The surface considered here, on iron-regulated protein A (IrpA) of Synechococcus elongatus, posed a problem of charge and solvation. Its helices and loops were crowded with aspartates and glutamates, with a few nonpolar side chains among them, and any binder covering it had to compensate for the water displaced from those acids.

The target sequence was: LITNQTIQGFVDQVVVPSYVSVAAGATQLEQALQTYQQAPTAANLEAARQAWRVARDRWEQTECFAFGPADSEGFDGAMDTWPIDRQGLKTAAAQPVEQREDSRKGFHAIEELLFAATEPTLSDRQHLVILATDLTKQAQGLVTRWQQASDQPAYRSVLLSAGSTDSAYPTLNAAGTEIVQGLVDSLSEVASEKIGGPLETQEPDRFESFVSRNTLSDLRNNWTGAWNVYRGQRSDGVAAGSLQQRLQQQHPVIAQQLDQQFATARQALWAIPEPIETNLASPRGKVAVLTAQTAIAAVSDTLERQVLPLVQ

The starting binder was a nanobody with the sequence: EVQLVESGGGLVQPGGSLRLSCAASGFTFSSYAMGWFRQAPGQEREFVALISRSGGSTDYSDSAKGRFTISRDNAKNTVYLQMNSLKPEDTGVYFCAAKRGWKYYPTSASYDYWGQGTQVTVSS

The predicted pose of the binder on its target:
Amino acid sequence: LITNQTIQGFVDQVVVPSYVSVAAGATQLEQALQTYQQAPTAANLEAARQAWRVARDRWEQTECFAFGPADSEGFDGAMDTWPIDRQGLKTAAAQPVEQREDSRKGFHAIEELLFAATEPTLSDRQHLVILATDLTKQAQGLVTRWQQASDQPAYRSVLLSAGSTDSAYPTLNAAGTEIVQGLVDSLSEVASEKIGGPLETQEPDRFESFVSRNTLSDLRNNWTGAWNVYRGQRSDGVAAGSLQQRLQQQHPVIAQQLDQQFATARQALWAIPEPIETNLASPRGKVAVLTAQTAIAAVSDTLERQVLPLVQ
Amino acid sequence: EVQLVESGGGLVQPGGSLRLSCAASGFTFSSYAMGWFRQAPGQEREFVALISRSGGSTDYSDSAKGRFTISRDNAKNTVYLQMNSLKPEDTGVYFCAAKRGWKYYPTSASYDYWGQGTQVTVSS
């Protein structure tokens, strides 16, 4: 099922461009927050808030391939830990950011200071720039770890050497298992935790991006990231050698089912009224959220039960 | 069947150390983030420490920071909690817990599987 072309497309058409896009978004957020600090107008606040949403969109498309450096070298923790330590964040300004616990930095620390009040204070604006500078450093570091060798090989090279005796991936199927497992874990977490937790408890502040009302965008971007991995590219169409194409050739019934399940999940996610955090309370909102939960779980279940055994 | 089995608890004097272990079976250990929680009599379970799937990210409660270290060995399907500078306030039953996926949360409601617990008593 998995070929060298499959792995190369995954890395070069999806993973690396996605992390480059995140780093660009983080840089734009940092610049917007510098401008807001220097000239704290309503227009500059809105520009900074929009820059956060753009960077967040790009980041959330990377969740299903958070294996490797993102996890093992702490980038995901530094960038995306939630819940944050709200009390510690308020007192952390004197602490160098590189020495802080993950719960006092990253996307959700920035979210708290930028969105929780109608208007950040002067101290908040100074702190936001410090946090955004660190976010940019982490996002750029992640790109570097995938693209450039240093005292460790570029992670691109680790994946592209799958099947060699000195690779972390001793077979093509080992790399394939990591890719498919990433899809399963991301979509399963969306259904069971990101949607399931707030739905079960009926507590809107259990939504990850409640503070900014950005959770529905996060979920839609999680779907988009998984879809891009499945198709082997970020643009429209189906990449040659992609997981989707290989399944269409070798297991067409599974591919047809999975293609339909992805489409059903997309339709259900985009049908949820915005913002998800306030619409969960209505009967119509609850039905829409439950429908999306069920549809996303179906994608994850098919990947786990029918696709994962094919690469193991 | 999923099992999480804690060991290494016991009685220790204030200022002492203990190392807890949690042996996991019945699931793909490397796909799970791991956490330690504790419960004193009459109290709710409280978060102590968590560790990501590969061990690259850790987080600690305020009371554990600087004294406790969580680690994992994915080849042995085991998570550890090294507890130093123990205080009487650390007394309680310590549970390991497992959560599938990339996100890990410091709340007990987010964890799929739980061990039976091991008693830690810090007393002179």

Residues were numbered sequentially along each chain, without an antibody numbering scheme. Every structure and binding outcome described here was computed, and none was measured.

Variant W102Y/K103S/S108Y behaved in the predictions as a binder roughly equivalent to the starting design. All three edits lay in CDR3, the third binding loop, where they shrank an aromatic ring, removed a positive charge and added a phenol. Neither design could be placed reliably on IrpA, so there were no contacts to compare.

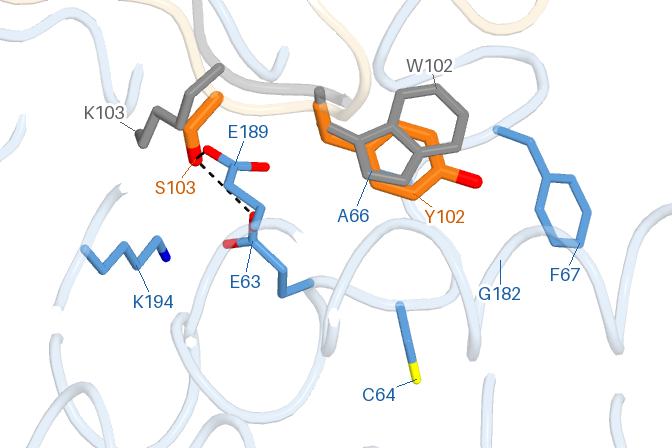
Edits W102Y and K103S, with old side chains in gray, new ones in orange and target residues, including A66, F67 and E189, in blue. Here and below, any dashes link polar atoms that lie close in one sampled model; the text follows the consensus of the predictions, so the two can differ.

With W102Y/K103S/Y104W, binding was expected to stay as poor as that of the starting design. Enlarging the neighboring CDR3 ring to tryptophan, alongside the same pair of edits, still left the nanobody without a defined orientation.

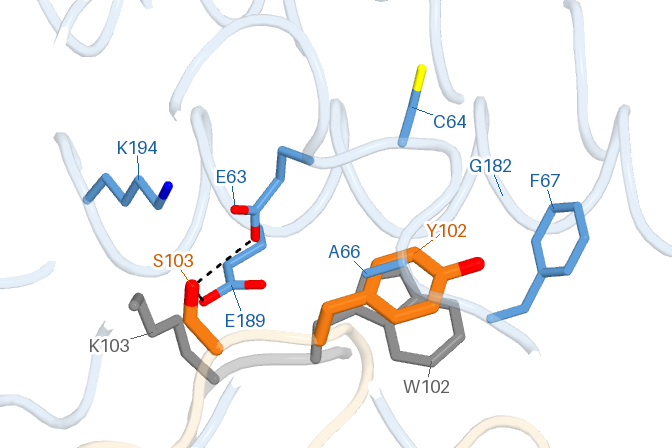
Edits W102Y and K103S near target E63, A66, F67 and K194.

Predicted affinity remained equally poor for W102Y/K103S alone. This pair also failed to settle the binder on the target, and the starting design was kept.

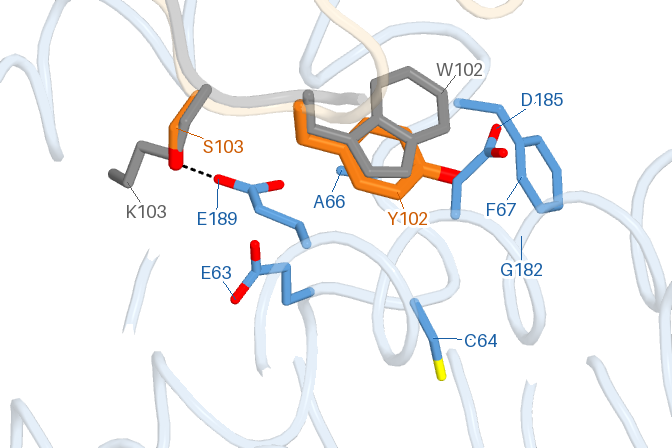
Edits W102Y and K103S near target A66, G182, D185 and E189.

Variant S31Y/W102Y was modelled as an improved binder and became the best design so far. A defined complex emerged, in which Y31 of CDR1 lay against target Q181 and binder Y102 against target A66. Tyrosine plausibly offered a broader surface than serine at position 31. However, this variant also kept binder K103, which the earlier ones had lacked, so no single residue could take the credit.

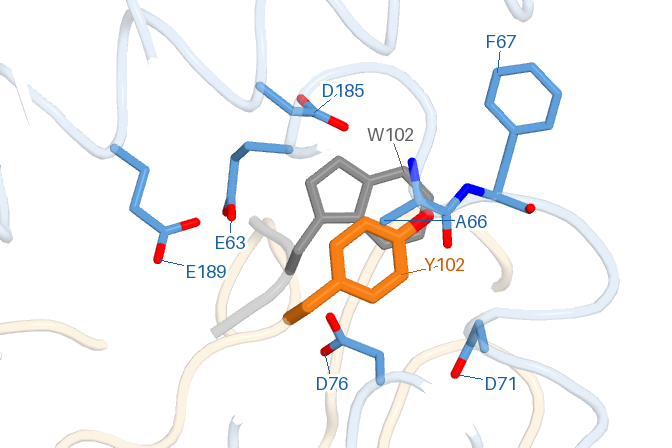
Edit W102Y near target A66, F67 and D185.

With Y102W/S108P, binding was expected to decrease relative to the best design so far. Binder Y102 had rested on target A66, whereas S108 had made no lasting contact, and after the edits the binding orientation became uncertain. The bulkier indole may have fitted poorly beside the alanine, although its effect was not separated from that of the proline.

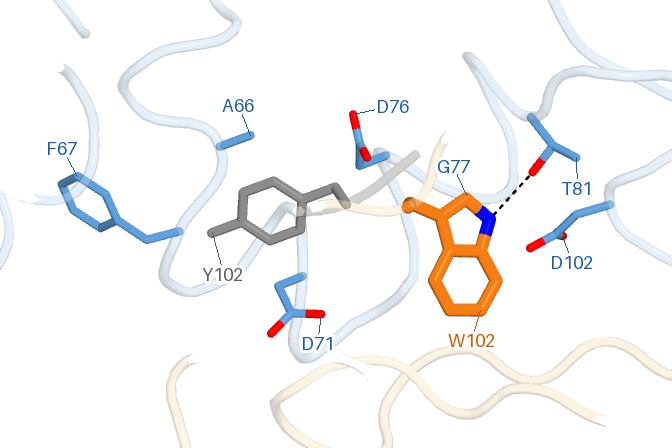
Edit Y102W near target A66, F67 and D71.

For Y105W/S108P, predicted affinity was about unchanged, and the edits were not kept. In CDR3, W105 still lay against target W82 and E193 but lacked the tyrosine's packing and hydrogen bond with E189. A new hydrogen bond from binder T107 to target R206 may have compensated. P108 made no persistent contact and appeared tolerated, pointing to W102 as the likelier cause of the previous decline.

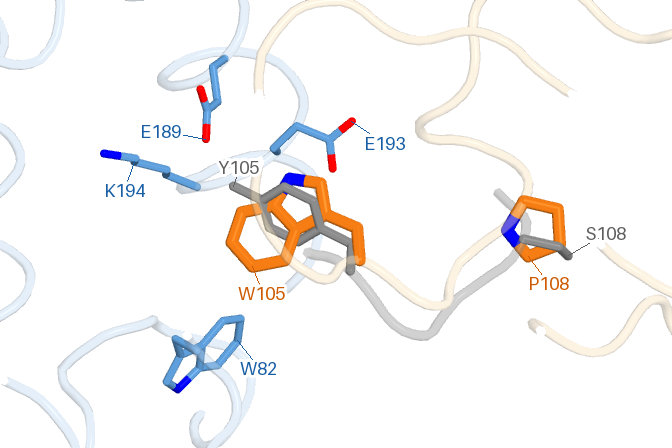
Edits Y105W and S108P, with target W82, E189 and E193.

Variant S54Y/S57H/S108P behaved as an improved binder in the predictions, and all three edits were carried forward. In CDR2, S57 had only grazed the target, whereas H57 lay against G77, T81 and D102 and hydrogen-bonded to T81 and D102. Binder Y54 kept a backbone hydrogen bond to target D71 and rested against D71 and S72, but gave up the serine's side-chain hydrogen bonds. P108 remained without a steady partner. Elsewhere, the binder's G56 backbone bonded to D71 and its Y102 reached target D185, while its Y105 lost hold of E189. The histidine's reach was a plausible, though unisolated, source of the gain.

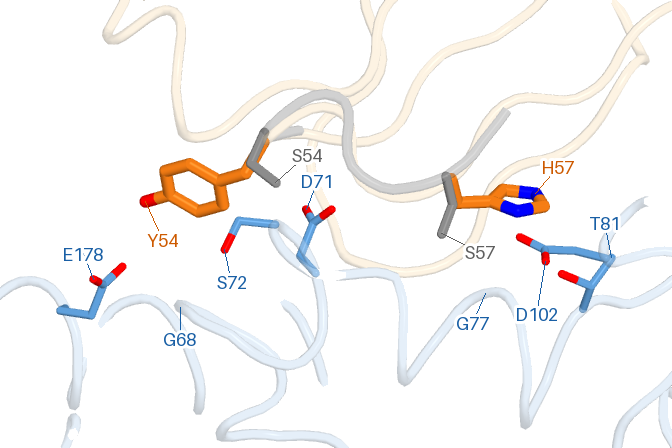
Edits S54Y and S57H near target D71, S72, T81 and D102.

With H57K/T107E, binding was expected to fall sharply below that of the best design so far, and no reliable complex remained. Lysine replaced the ring that had bonded to target T81 and D102. In CDR3, glutamate replaced a threonine that had just brushed target R206, and it may have been repelled by the wider acidic surface despite that arginine.

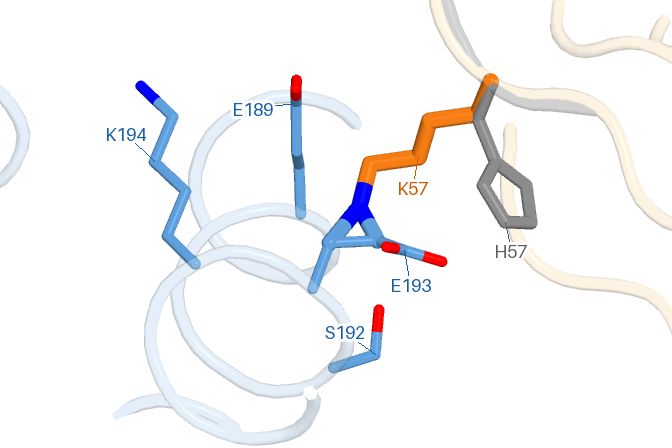
Edit H57K, with the old binder laid onto the new pose, and target E189, E193 and K194.

Predicted affinity was also greatly diminished for H57R/R100I, which had no dependable placement. Besides removing the histidine, this variant took away the CDR3 arginine that had formed salt bridges with target D185 and E304. Isoleucine could not pair with those acids, although either edit might have caused the loss.

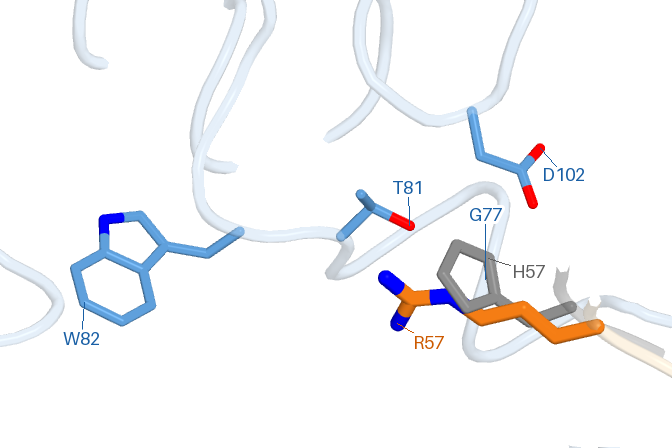
Edit H57R near target G77, T81, W82 and D102.

Variant G55N/R100K/K103Y was modelled as a severely compromised binder with no settled orientation. Binder K103 had formed salt bridges with target D80 and E208, which tyrosine could not reproduce. R100K preserved the charge but lost the broad guanidinium group facing target D185 and E304, while G55N added a side chain where CDR2 skimmed target D71. These effects could not be disentangled.

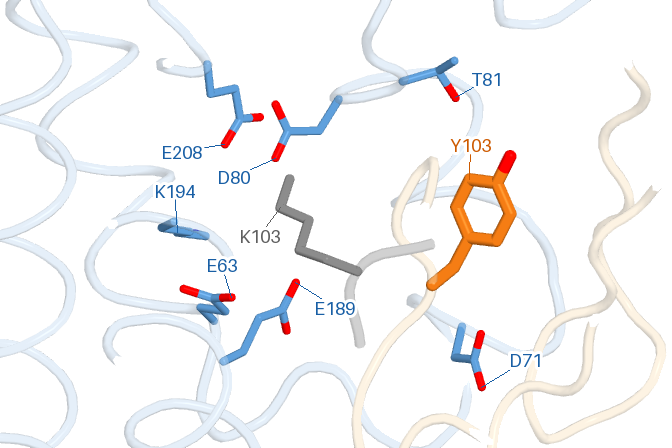
Edit K103Y near target D80, E189, K194 and E208.

With Y54S/H57S/T107Y, binding was expected to increase greatly, and this became the best design so far. Where binder T107 had scarcely reached target R206, Y107 lay against W82, P83 and R206, whose flat or aliphatic surfaces suited an aromatic ring. The other edits restored the original CDR2 serines. S54 regained its side-chain hydrogen bonds to target D71 and the S72 backbone, and S57 bonded to target D102. Binder K103 also gained a salt bridge with target D76. Together these changes apparently outweighed the loss of backbone bonds from binder R53 and G56 to D71, and the approach of binder D59 and D62 to the like-charged target E101 and D85.

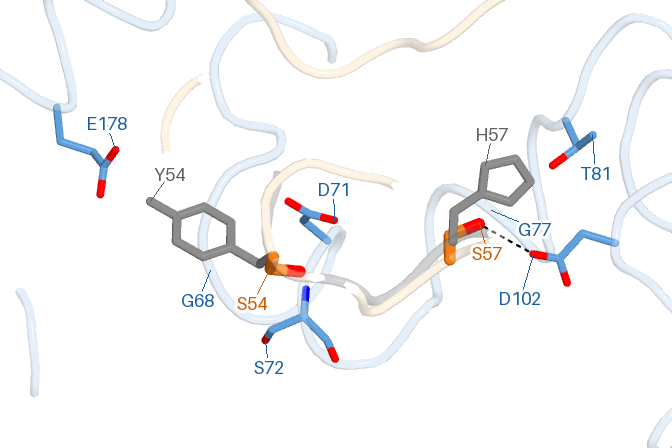
Edits Y54S and H57S near target D71, S72, T81 and D102.

For S54H, predicted affinity was diminished. Histidine retained the backbone bond to target D71 and rested against D71 and S72, but the hydrogen bonds of the serine hydroxyl disappeared. This single edit suggested that those bonds were worth more than a ring's packing, and that the earlier Y54 variant may have improved in spite of its tyrosine.

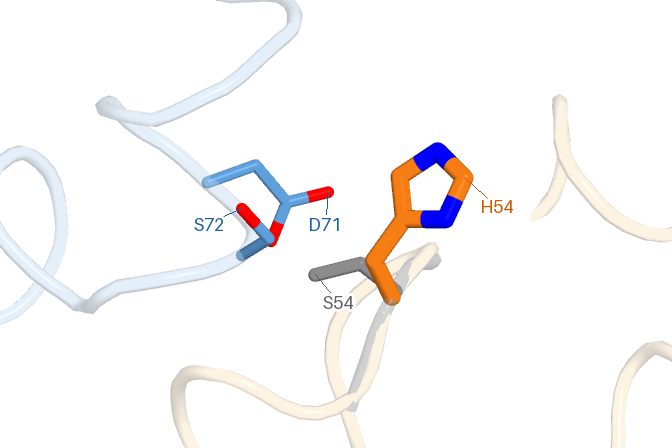
Edit S54H near target D71 and S72.

Variant T58Y behaved in the predictions much like the best design so far and was not adopted. This CDR2 threonine had only grazed target D102, and the tyrosine found no stable partner, as suited a peripheral position. Binder Y107 lost contact with target W82 while Y102 gained contact with target E63, among other shifts with no evident net effect.

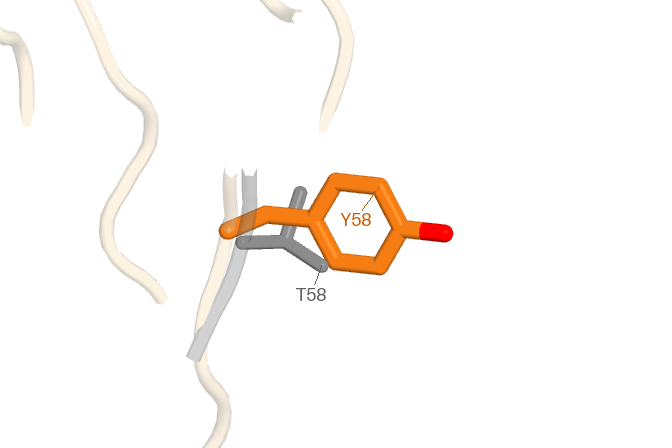
Edit T58Y, with no target residue close enough to be drawn.

With S30D/S54R/S57Q, binding was expected to decrease. Position 30 in CDR1 had no steady contact before or after. Binder R54 formed a salt bridge with target E178 and hydrogen bonds to Y155 and the F67 backbone, but lacked the serine's side-chain bonds to D71 and S72. Binder Q57 exchanged the bond to target D102 for one to T81, and framework K65 lost its salt bridge with target D85. The new contacts apparently did not repay those lost, although the added acid at position 30 could also have contributed.

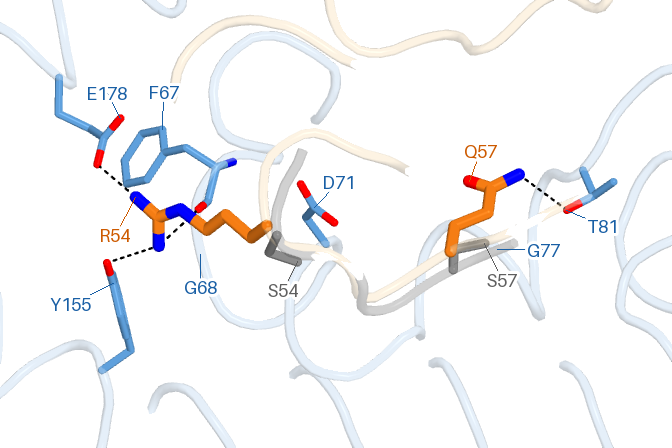
Edits S54R and S57Q near target F67, D71, T81, Y155 and E178.

The best design overall was therefore the one produced by Y54S/H57S/T107Y. It differed from the start by S31Y, W102Y, T107Y and S108P, and was predicted to bind far better, through a confidently modelled interface.

Its sequence was: EVQLVESGGGLVQPGGSLRLSCAASGFTFSYYAMGWFRQAPGQEREFVALISRSGGSTDYSDSAKGRFTISRDNAKNTVYLQMNSLKPEDTGVYFCAAKRGYKYYPYPASYDYWGQGTQVTVSS

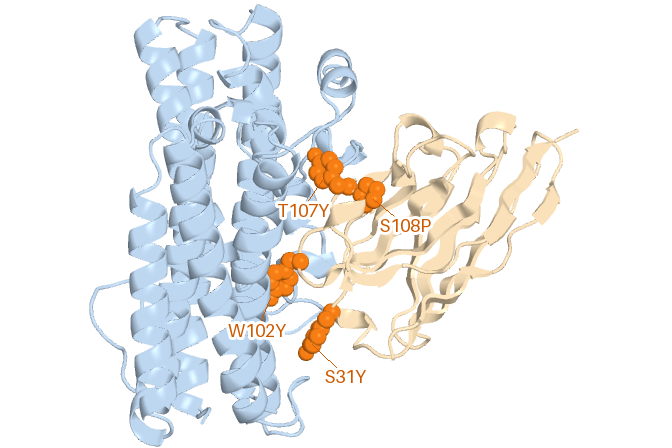
The whole final complex, with the target in pale blue, the binder in pale orange and the side chains that differ from the start as orange spheres.

Taken together, the predictions favored a binder that met the acids of IrpA with positive charges and small hydroxyl groups. In CDR3, K99 paired with target E189, R100 with D185 and E304, and K103 with D76 and D80. Outside that loop, binder R53 paired with target E178, and K65 with D85 and E101. The CDR2 serines S52 and S54 bonded to target D71, and S57 to D102. The preference for serine was clearest at position 54, whereas histidine also appeared acceptable at 57.

The favored design covered the remaining surface with tyrosines: Y31 on target Q181, Y102 on C64, A66, F67 and G182, Y105 on W82, E189 and E193, and Y107 on W82, P83 and R206. Binder positions 58 and 108 seemed to offer little. The predictions disfavored replacing S54 with a bulky residue. On the weaker evidence of combined edits, they also disfavored tryptophan at 102, long basic side chains at 57, an acid at 107 and the replacement of R100 or K103.